Nanobody substitutions against the pyruvate dehydrogenase complex repressor

The target is the bacterial pyruvate dehydrogenase complex repressor, a regulator of transcription. The sequence used may cover only part of the protein.

Target sequence: MPLPARSPAERPKSLRDYAYAQLRDAIVSGDLAPGERLRDPELEEWLGVSRTPIREAIARLELAGLVHTRRAKQTVVAPLDTRTALAAQRIAASLHELAVRDAVPQLTWTDLEAMSNANARFAAALGADDVDAAIAADDAFHAVAVEASANPLLPGLLEQVTPLLRRLERARFGSLAGRGSVADHDRIIALCAEGRADDAARATHENWSTLGRLLHLDDEADSATTPPAEGAPWPSPTSPATG

The site is largely helical and joins two segments that lie far apart in the chain. The binder is a nanobody of 126 residues, numbered sequentially rather than by an antibody scheme.

Starting binder: DVQLVESGGGLVQAGGSLRLSCAASGFTISDATMYWGRQAPGKGREWVSGILAKPNITAYASSVKGRFTISRDNAKNTLYLQMNNLKPEDTALYYCVKYKKGDDYPIGRLDPTDYWGQGTQVTVSS

Backbone model:
């Protein structure tokens, strides 16, 4: 039987995307602690959305490795796992390298200005010791090449791995995670401006490889891990589908 | 009105140097992305070098990189092109250009709808 011609489904993607983003951000920040059990009724009350978008969001979080299903079908926040975060770093570095290599011939002066403005926000956030703003600015910086590459698969693939990397960075390093990256960003911009696609892509790969170096230093500093935040109040959600 | 007036061209021997100036009026040069273009006799226009509004990120065509330096003096509202180690193939009419924000296009392309000066002639003899 041939499949019927379905009209393109419009969906309330905003509700499941909203639920996914709120849960992701709470897990990455540590507001939802490793091992914390996630219960549908509590999530429905917290986010103000029904069970279906929550279940869809949890499935997406499990694919990204941020939650696990345990015995008795309990959903729990995944433990912090250095090995998995380093795997995510390698994938993210390779995907961003591809994005930059493909984007450089298409980058505009407006694109370089956006990268420069994001790097200025990044520098300001580091000076203010604002980890959330620093991560957001770093994400905005690298997103320019992802968008200019016009590869429709890259945003989804990066979303599957980037939260794992950012989660470990926030847990281990706080404001130190971004130090030195202002100059790395300036170098990437300059290489992009000169049309040096391969060099810009390699510099981007190296920029995404800093976590492995920082983890080496932390291990040598002898088990100075910060305990995970436990029992923190759940953060206030933001409004869905803001225009 | 945007106005761009180039100066500093002339005749120079191969290996020599010149500095081109572009006096800008009708806008603040530090807020604009600008570039130099050139047109050799009997040839099309060629993008030479550009400078981003801020920060001061510069780019150069491969034919001039390492020999030419783009800069600006915000106090004088003036764009410069320092040209060193000149070659006969650098002989051209050189244009100062202000990028027209809103018409987004890849770096190193020319857009005739940008704001162009009248040009200044550079002639490099053997």

One target segment runs from Pro105 to Ser116, with a short loop at Leu107 and Thr108, and the other runs from Asp186 to Arg196. The starting binder meets the first with all three CDRs, and the second with CDR2 and a framework lysine. Every structure and outcome here is computed, with no affinity measurement behind it. Each variant carries one binder substitution and is compared with the current lead, which at first is the starting design.

1. Binding by the Thr113Glu variant is predicted to resemble that of the current lead. This CDR3 position makes no stable contact with the target as either threonine or glutamate, so the added negative charge has no evident partner. The substitution is not kept.

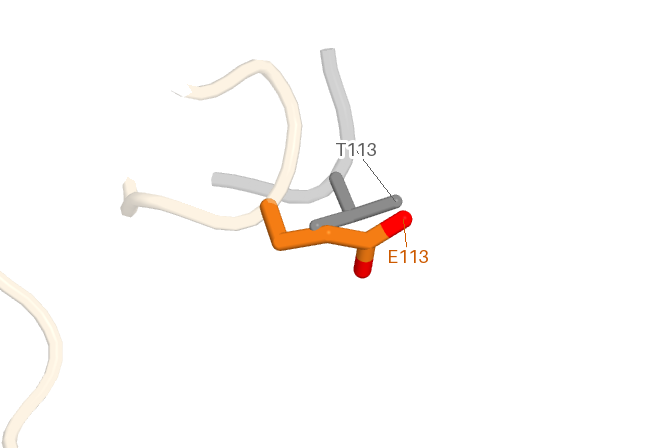
Thr113Glu, with the old side chain gray and the new one orange; target residues, blue in these close-ups, are too distant to appear here. The close-ups each come from a single predicted structure, whose polar contacts are dashed; some don't hold up in repeat predictions, and the text doesn't count them.

2. With Leu52Trp in place, the model engages the target less well than it does with the current lead. Leu52, in CDR2, rests against target Trp109, Leu112 and Glu113, whereas the tryptophan variant yields no reliable binding geometry. The likely reason is that a broad, rigid indole cannot fit where leucine already meets three side chains. Leu52 stays.

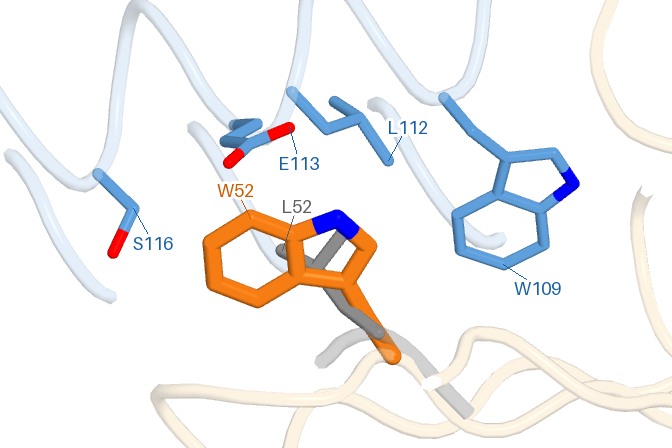
Leu52Trp beside target Trp109, Leu112, Glu113 and Ser116.

3. Predicted binding after Ile57Pro is far worse than that of the current lead. Ile57, also in CDR2, makes a hydrophobic contact with target Ile189, and with proline the complex cannot be modelled with confidence. Proline has less reach, lacks an amide hydrogen and restricts the backbone, so it may both give up that contact and distort the loop. Ile57 stays.

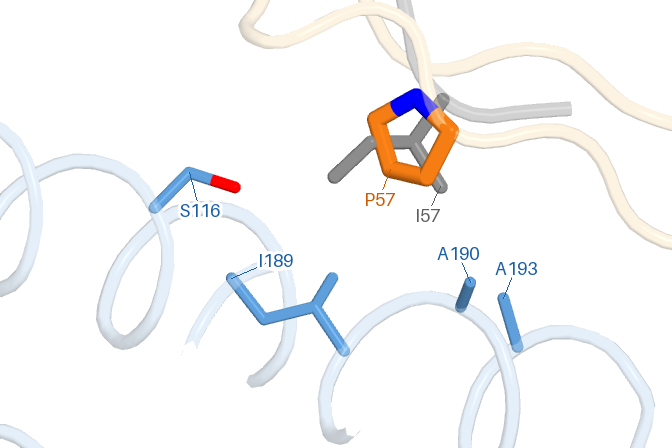
Ile57Pro beside target Ser116, Ile189, Ala190 and Ala193.

4. Thr33His comes out as a loss in predicted binding. Thr33, in CDR1, lies against target Trp109. Histidine keeps that contact and also reaches target Glu113, forming a hydrogen bond with it. The added contacts do not explain the loss, though an imidazole may be too bulky to sit comfortably next to the tryptophan. The lead keeps threonine.

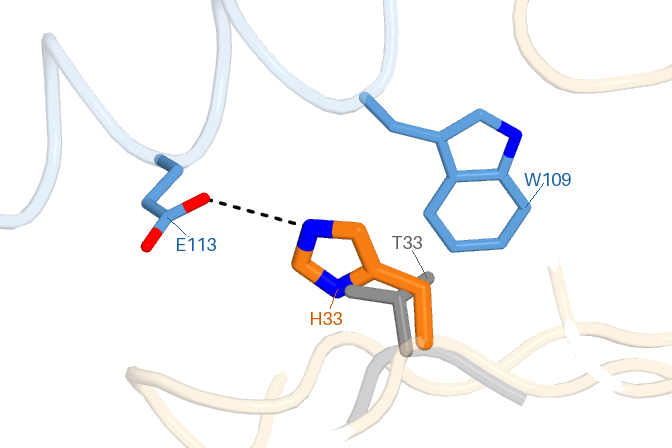
Thr33His beside target Trp109 and Glu113.

5. The model classes Lys54Leu as affinity-neutral. Both lysine and leucine at this CDR2 position only graze target Ser116. The side chain appears too peripheral for the exchange of a positive charge for a hydrophobic group to matter, and the lead is unchanged.

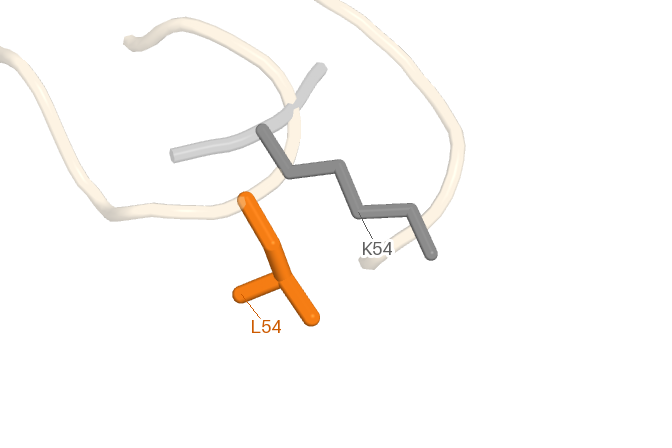
Lys54Leu, with no target residue near enough to be drawn.

6. Given Asp104Ser, the model expects improved binding. Asp104, in CDR3, rests on target Thr108 and hydrogen-bonds to it and to target Thr110, but it also places a negative charge near target Asp111. Serine gives up those hydrogen bonds and only brushes Thr108, while binder Tyr99 gains packing against target Thr110. Relief from charge repulsion, perhaps helped by the closer fit of Tyr99, seems to be worth more than the lost bonds. This variant becomes the current lead.

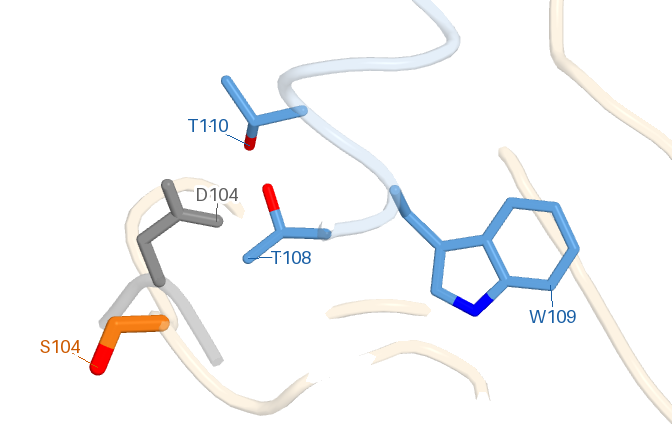
Asp104Ser beside target Thr108, Trp109 and Thr110.

7. Binding by the Thr33Val variant is predicted to trail that of the current lead. In the Ser104 background, binder Thr33 both contacts target Trp109 and hydrogen-bonds to target Glu113. Valine has nearly the same shape and keeps the first contact, but has no hydroxyl for the second. Binder Ala59 gains a contact with Trp109 while binder Trp47 loses one, and binder Tyr99 loses its packing on target Thr110 and its hydrogen bond to that residue's backbone. Taken with the histidine result, this suggests that the position needs to be both small and polar. Thr33 stays.

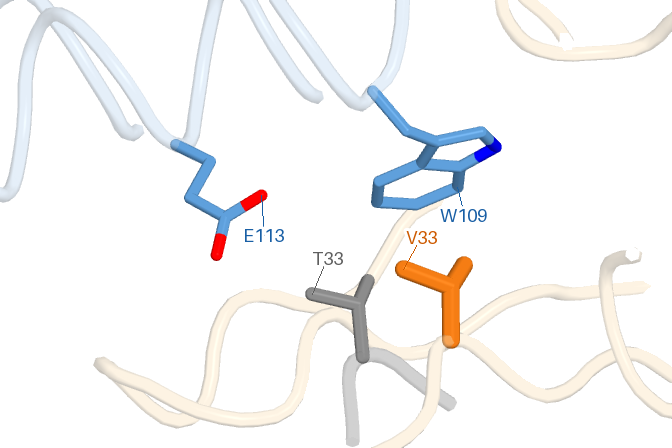
Thr33Val beside target Trp109 and Glu113.

8. With Ile29Phe in place, predicted engagement of the target is worse than for the current lead. Neither side chain at this CDR1 position holds a contact with the target, so direct interactions do not account for the result. Binder Tyr99 does lose its packing on target Thr110, which might reflect the larger ring shifting the loops from within the nanobody. The substitution is dropped.

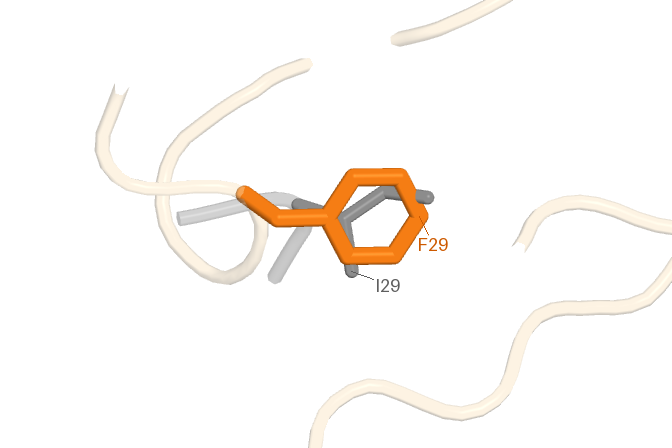
Ile29Phe, with the previous binder superimposed on the new pose and no target residue close enough to show.

9. Modelled binding after Pro106Phe is far worse than that of the current lead. Binder Pro106, in CDR3, sits against target Gln106. Phenylalanine keeps that contact and adds target Thr108, but the rest of the interface rearranges. Binder Pro55 gains a contact with target Ser116, binder Ile57 gains one with target Leu112, and binder Tyr99 forms a hydrogen bond to target Trp109. Against that, binder Thr33 loses its bond to target Glu113, Tyr99 loses its bond to the target Thr110 backbone, and binder Trp47 leaves Trp109. Such widespread change suggests that proline holds CDR3 in shape, and it is retained.

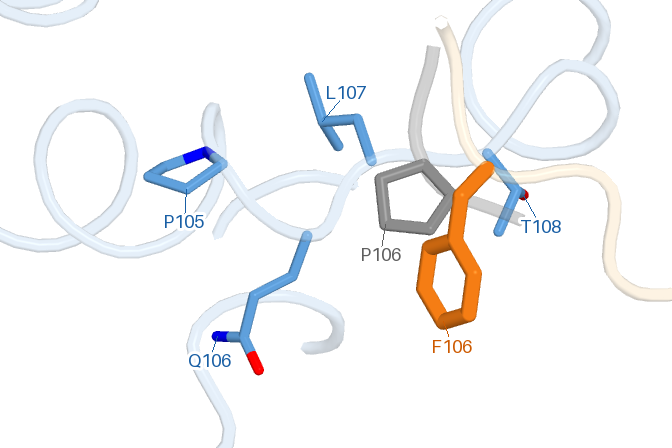
Pro106Phe beside target Pro105, Gln106, Leu107 and Thr108.

10. For Tyr99Asn, the computed verdict is a large loss. Tyr99, in CDR3, packs against target Trp109 and Thr110 and makes hydrogen bonds to Thr110, including its backbone. Asparagine sustains none of these, and binder Trp47 also loses contact with Trp109. Although asparagine can form hydrogen bonds, it probably lacks the reach and the flat aromatic surface needed here. Tyr99 stays.

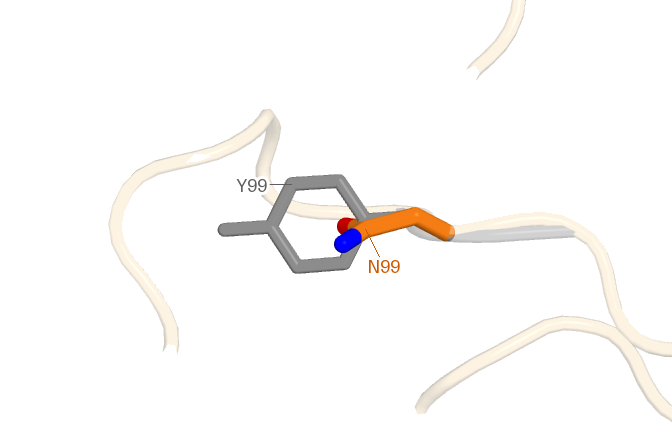
Tyr99Asn, with the previous binder superimposed on the new pose and no target residue within drawing range.

11. Asn56Gly is predicted to enhance affinity. Neither residue at this CDR2 position has a persistent target contact, and the only change elsewhere is that binder Ile107 no longer contacts target Ala193. The contacts therefore leave the gain unexplained. Glycine can adopt backbone angles that are costly for other residues, so it may ease the turn leading into binder Ile57. This variant becomes the current lead, carrying Asn56Gly + Asp104Ser.

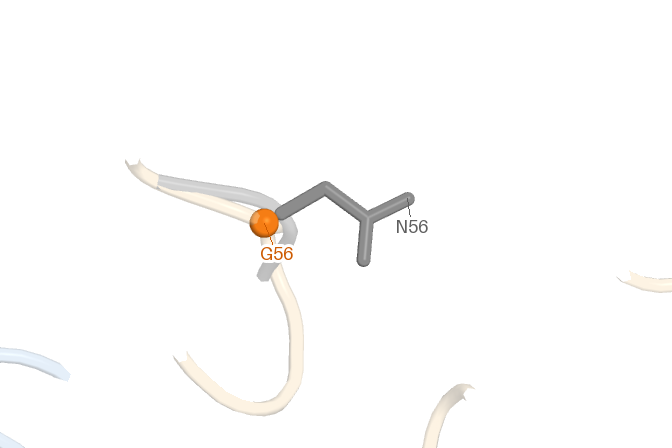
Asn56Gly, with no target residue near enough to appear.

12. Given Pro106Leu, the model expects greatly diminished binding. Leucine lies against target Gln106 just as proline does. Binder Ile107 regains its contact with target Ala193, and binder Tyr99 loses its packing on target Thr110. An aliphatic side chain thus fails much as the aromatic one does, which points to the loss of proline's backbone constraint as the shared cause. The lead keeps proline.

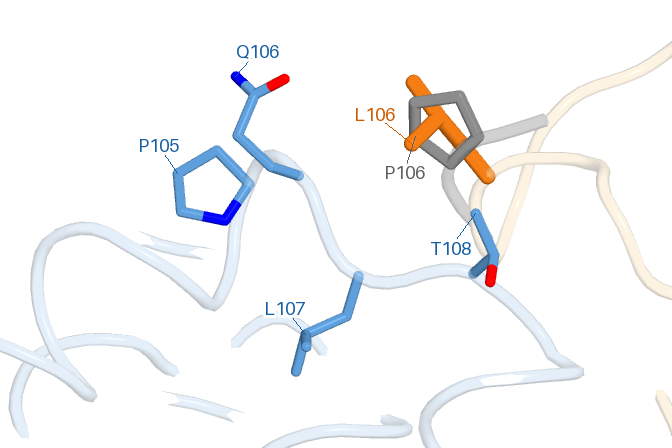
Pro106Leu beside target Pro105, Gln106, Leu107 and Thr108.

13. Binding by the Pro106Thr variant is predicted to fall far short of the current lead. Threonine also preserves the contact with target Gln106, and binder Ile107 again picks up target Ala193, changes too modest to explain so large a loss. Because threonine is close to proline in size, bulk alone is unlikely to be the problem. All three replacements fit the inference that the proline ring positions the neighboring backbone, and Pro106 stays.

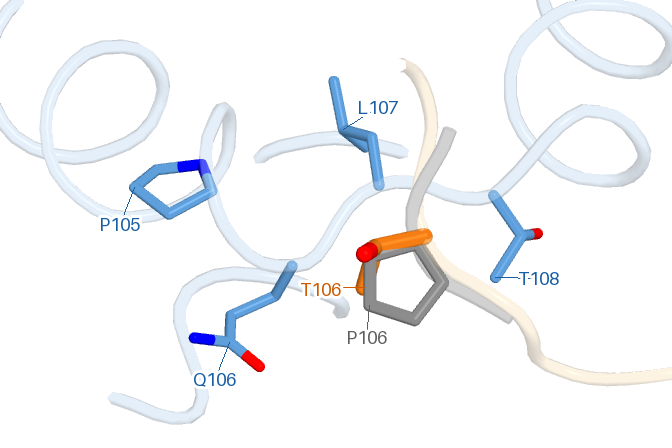
Pro106Thr beside target Pro105, Gln106, Leu107 and Thr108.

14. With Ile107Trp in place, the modelled binder engages the target far less well than the current lead does. Binder Ile107, in CDR3, makes a backbone-to-backbone hydrogen bond with target Leu107 and nestles against target Leu107, Thr108, Trp109 and Leu112. The tryptophan variant has no dependable modelled pose. A plausible reading is that the indole is too large for this hollow and keeps the two backbones from meeting. The substitution is dropped.

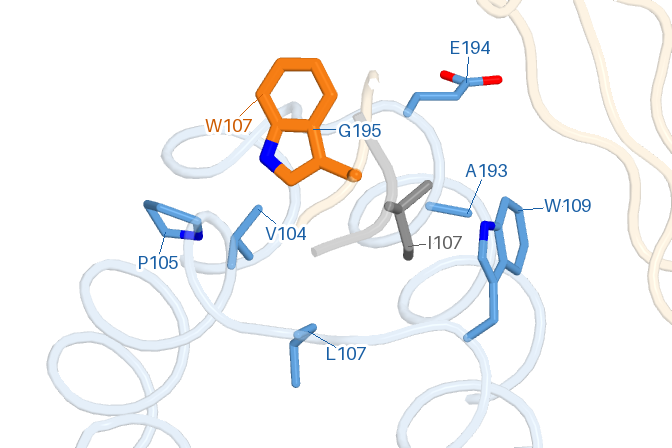
Ile107Trp among target Val104, Pro105, Leu107, Trp109, Ala193, Glu194 and Gly195.

15. Predicted binding after Ile107Tyr is far worse than that of the current lead. Tyrosine keeps the backbone hydrogen bond and the contacts with target Leu107, Trp109 and Leu112. It loses target Thr108 and extends to target Cys192, Ala193 and Glu194, while binder Tyr99 loses its packing on target Thr110. The wider reach brings no benefit. As with tryptophan, the ring probably overfills a space suited to a compact aliphatic group. Ile107 stays.

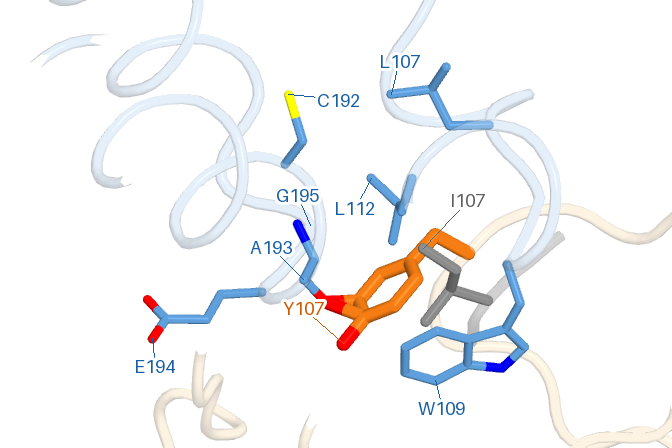
Ile107Tyr among target Leu107, Trp109, Leu112, Cys192, Ala193, Glu194 and Gly195.

16. Ser104Tyr comes out as neutral for predicted binding. Tyrosine, like serine, makes only glancing contact with target Thr108. Binder Lys101 gains a salt bridge with target Glu113, without a net advantage. That two uncharged residues of such different size perform alike supports the idea that the earlier gain at this position comes from removing the negative charge. The lead keeps serine.

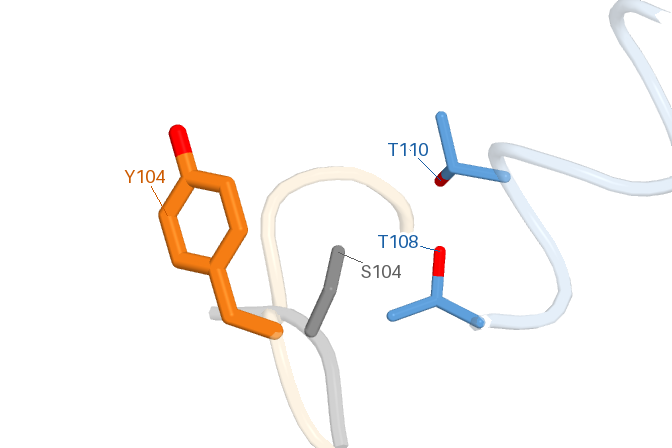
Ser104Tyr beside target Thr108 and Thr110.

The best design overall is Asn56Gly + Asp104Ser. It is predicted to bind far better than the starting design, with moderate confidence in the modelled interface.

Final binder: DVQLVESGGGLVQAGGSLRLSCAASGFTISDATMYWGRQAPGKGREWVSGILAKPGITAYASSVKGRFTISRDNAKNTLYLQMNNLKPEDTALYYCVKYKKGDSYPIGRLDPTDYWGQGTQVTVSS

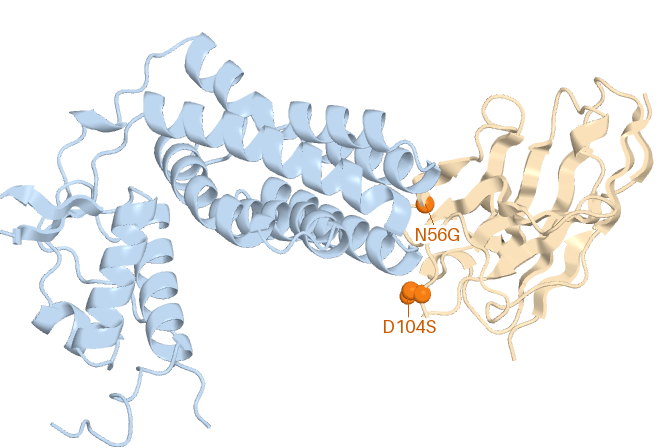
The final complex, with the target pale blue, the binder pale orange and the positions changed by Asn56Gly + Asp104Ser shown as orange spheres.

The predictions favor a binder that closely surrounds target Trp109. In the final model, binder Thr33, Tyr35, Trp47, Leu52, Tyr99 and Ile107 all contact it. Among the residues tried, the preferred ones are a small hydroxyl-bearing threonine at 33 to bond with target Glu113, a long aromatic tyrosine at 99 to pack and bond with target Thr110, and aliphatic side chains at 52 and 107. Binder Ile107 also pairs its backbone with target Leu107, an arrangement that proline at binder position 106 probably supports.

On the second target segment, the model favors hydrophobic Ile57 against target Asp186, Ile189 and Ala190, preceded by a flexible glycine at 56. Binder Ala59, the Tyr60 backbone and a salt bridge from Lys65 all meet target Glu194, although these positions are untested and Lys65 also lies near the like charge of target Arg196.

The predictions argue against an acidic residue at binder position 104, near target Asp111, and against large aromatic rings at 29, 52 and 107. They also disfavor proline at 57 and replacement of the proline at 106. Binder positions 54 and 113 tolerate the changes tried, and 104 accepts either uncharged residue. Across the site, a close fit and compatible charge appear to count for more than additional contacts.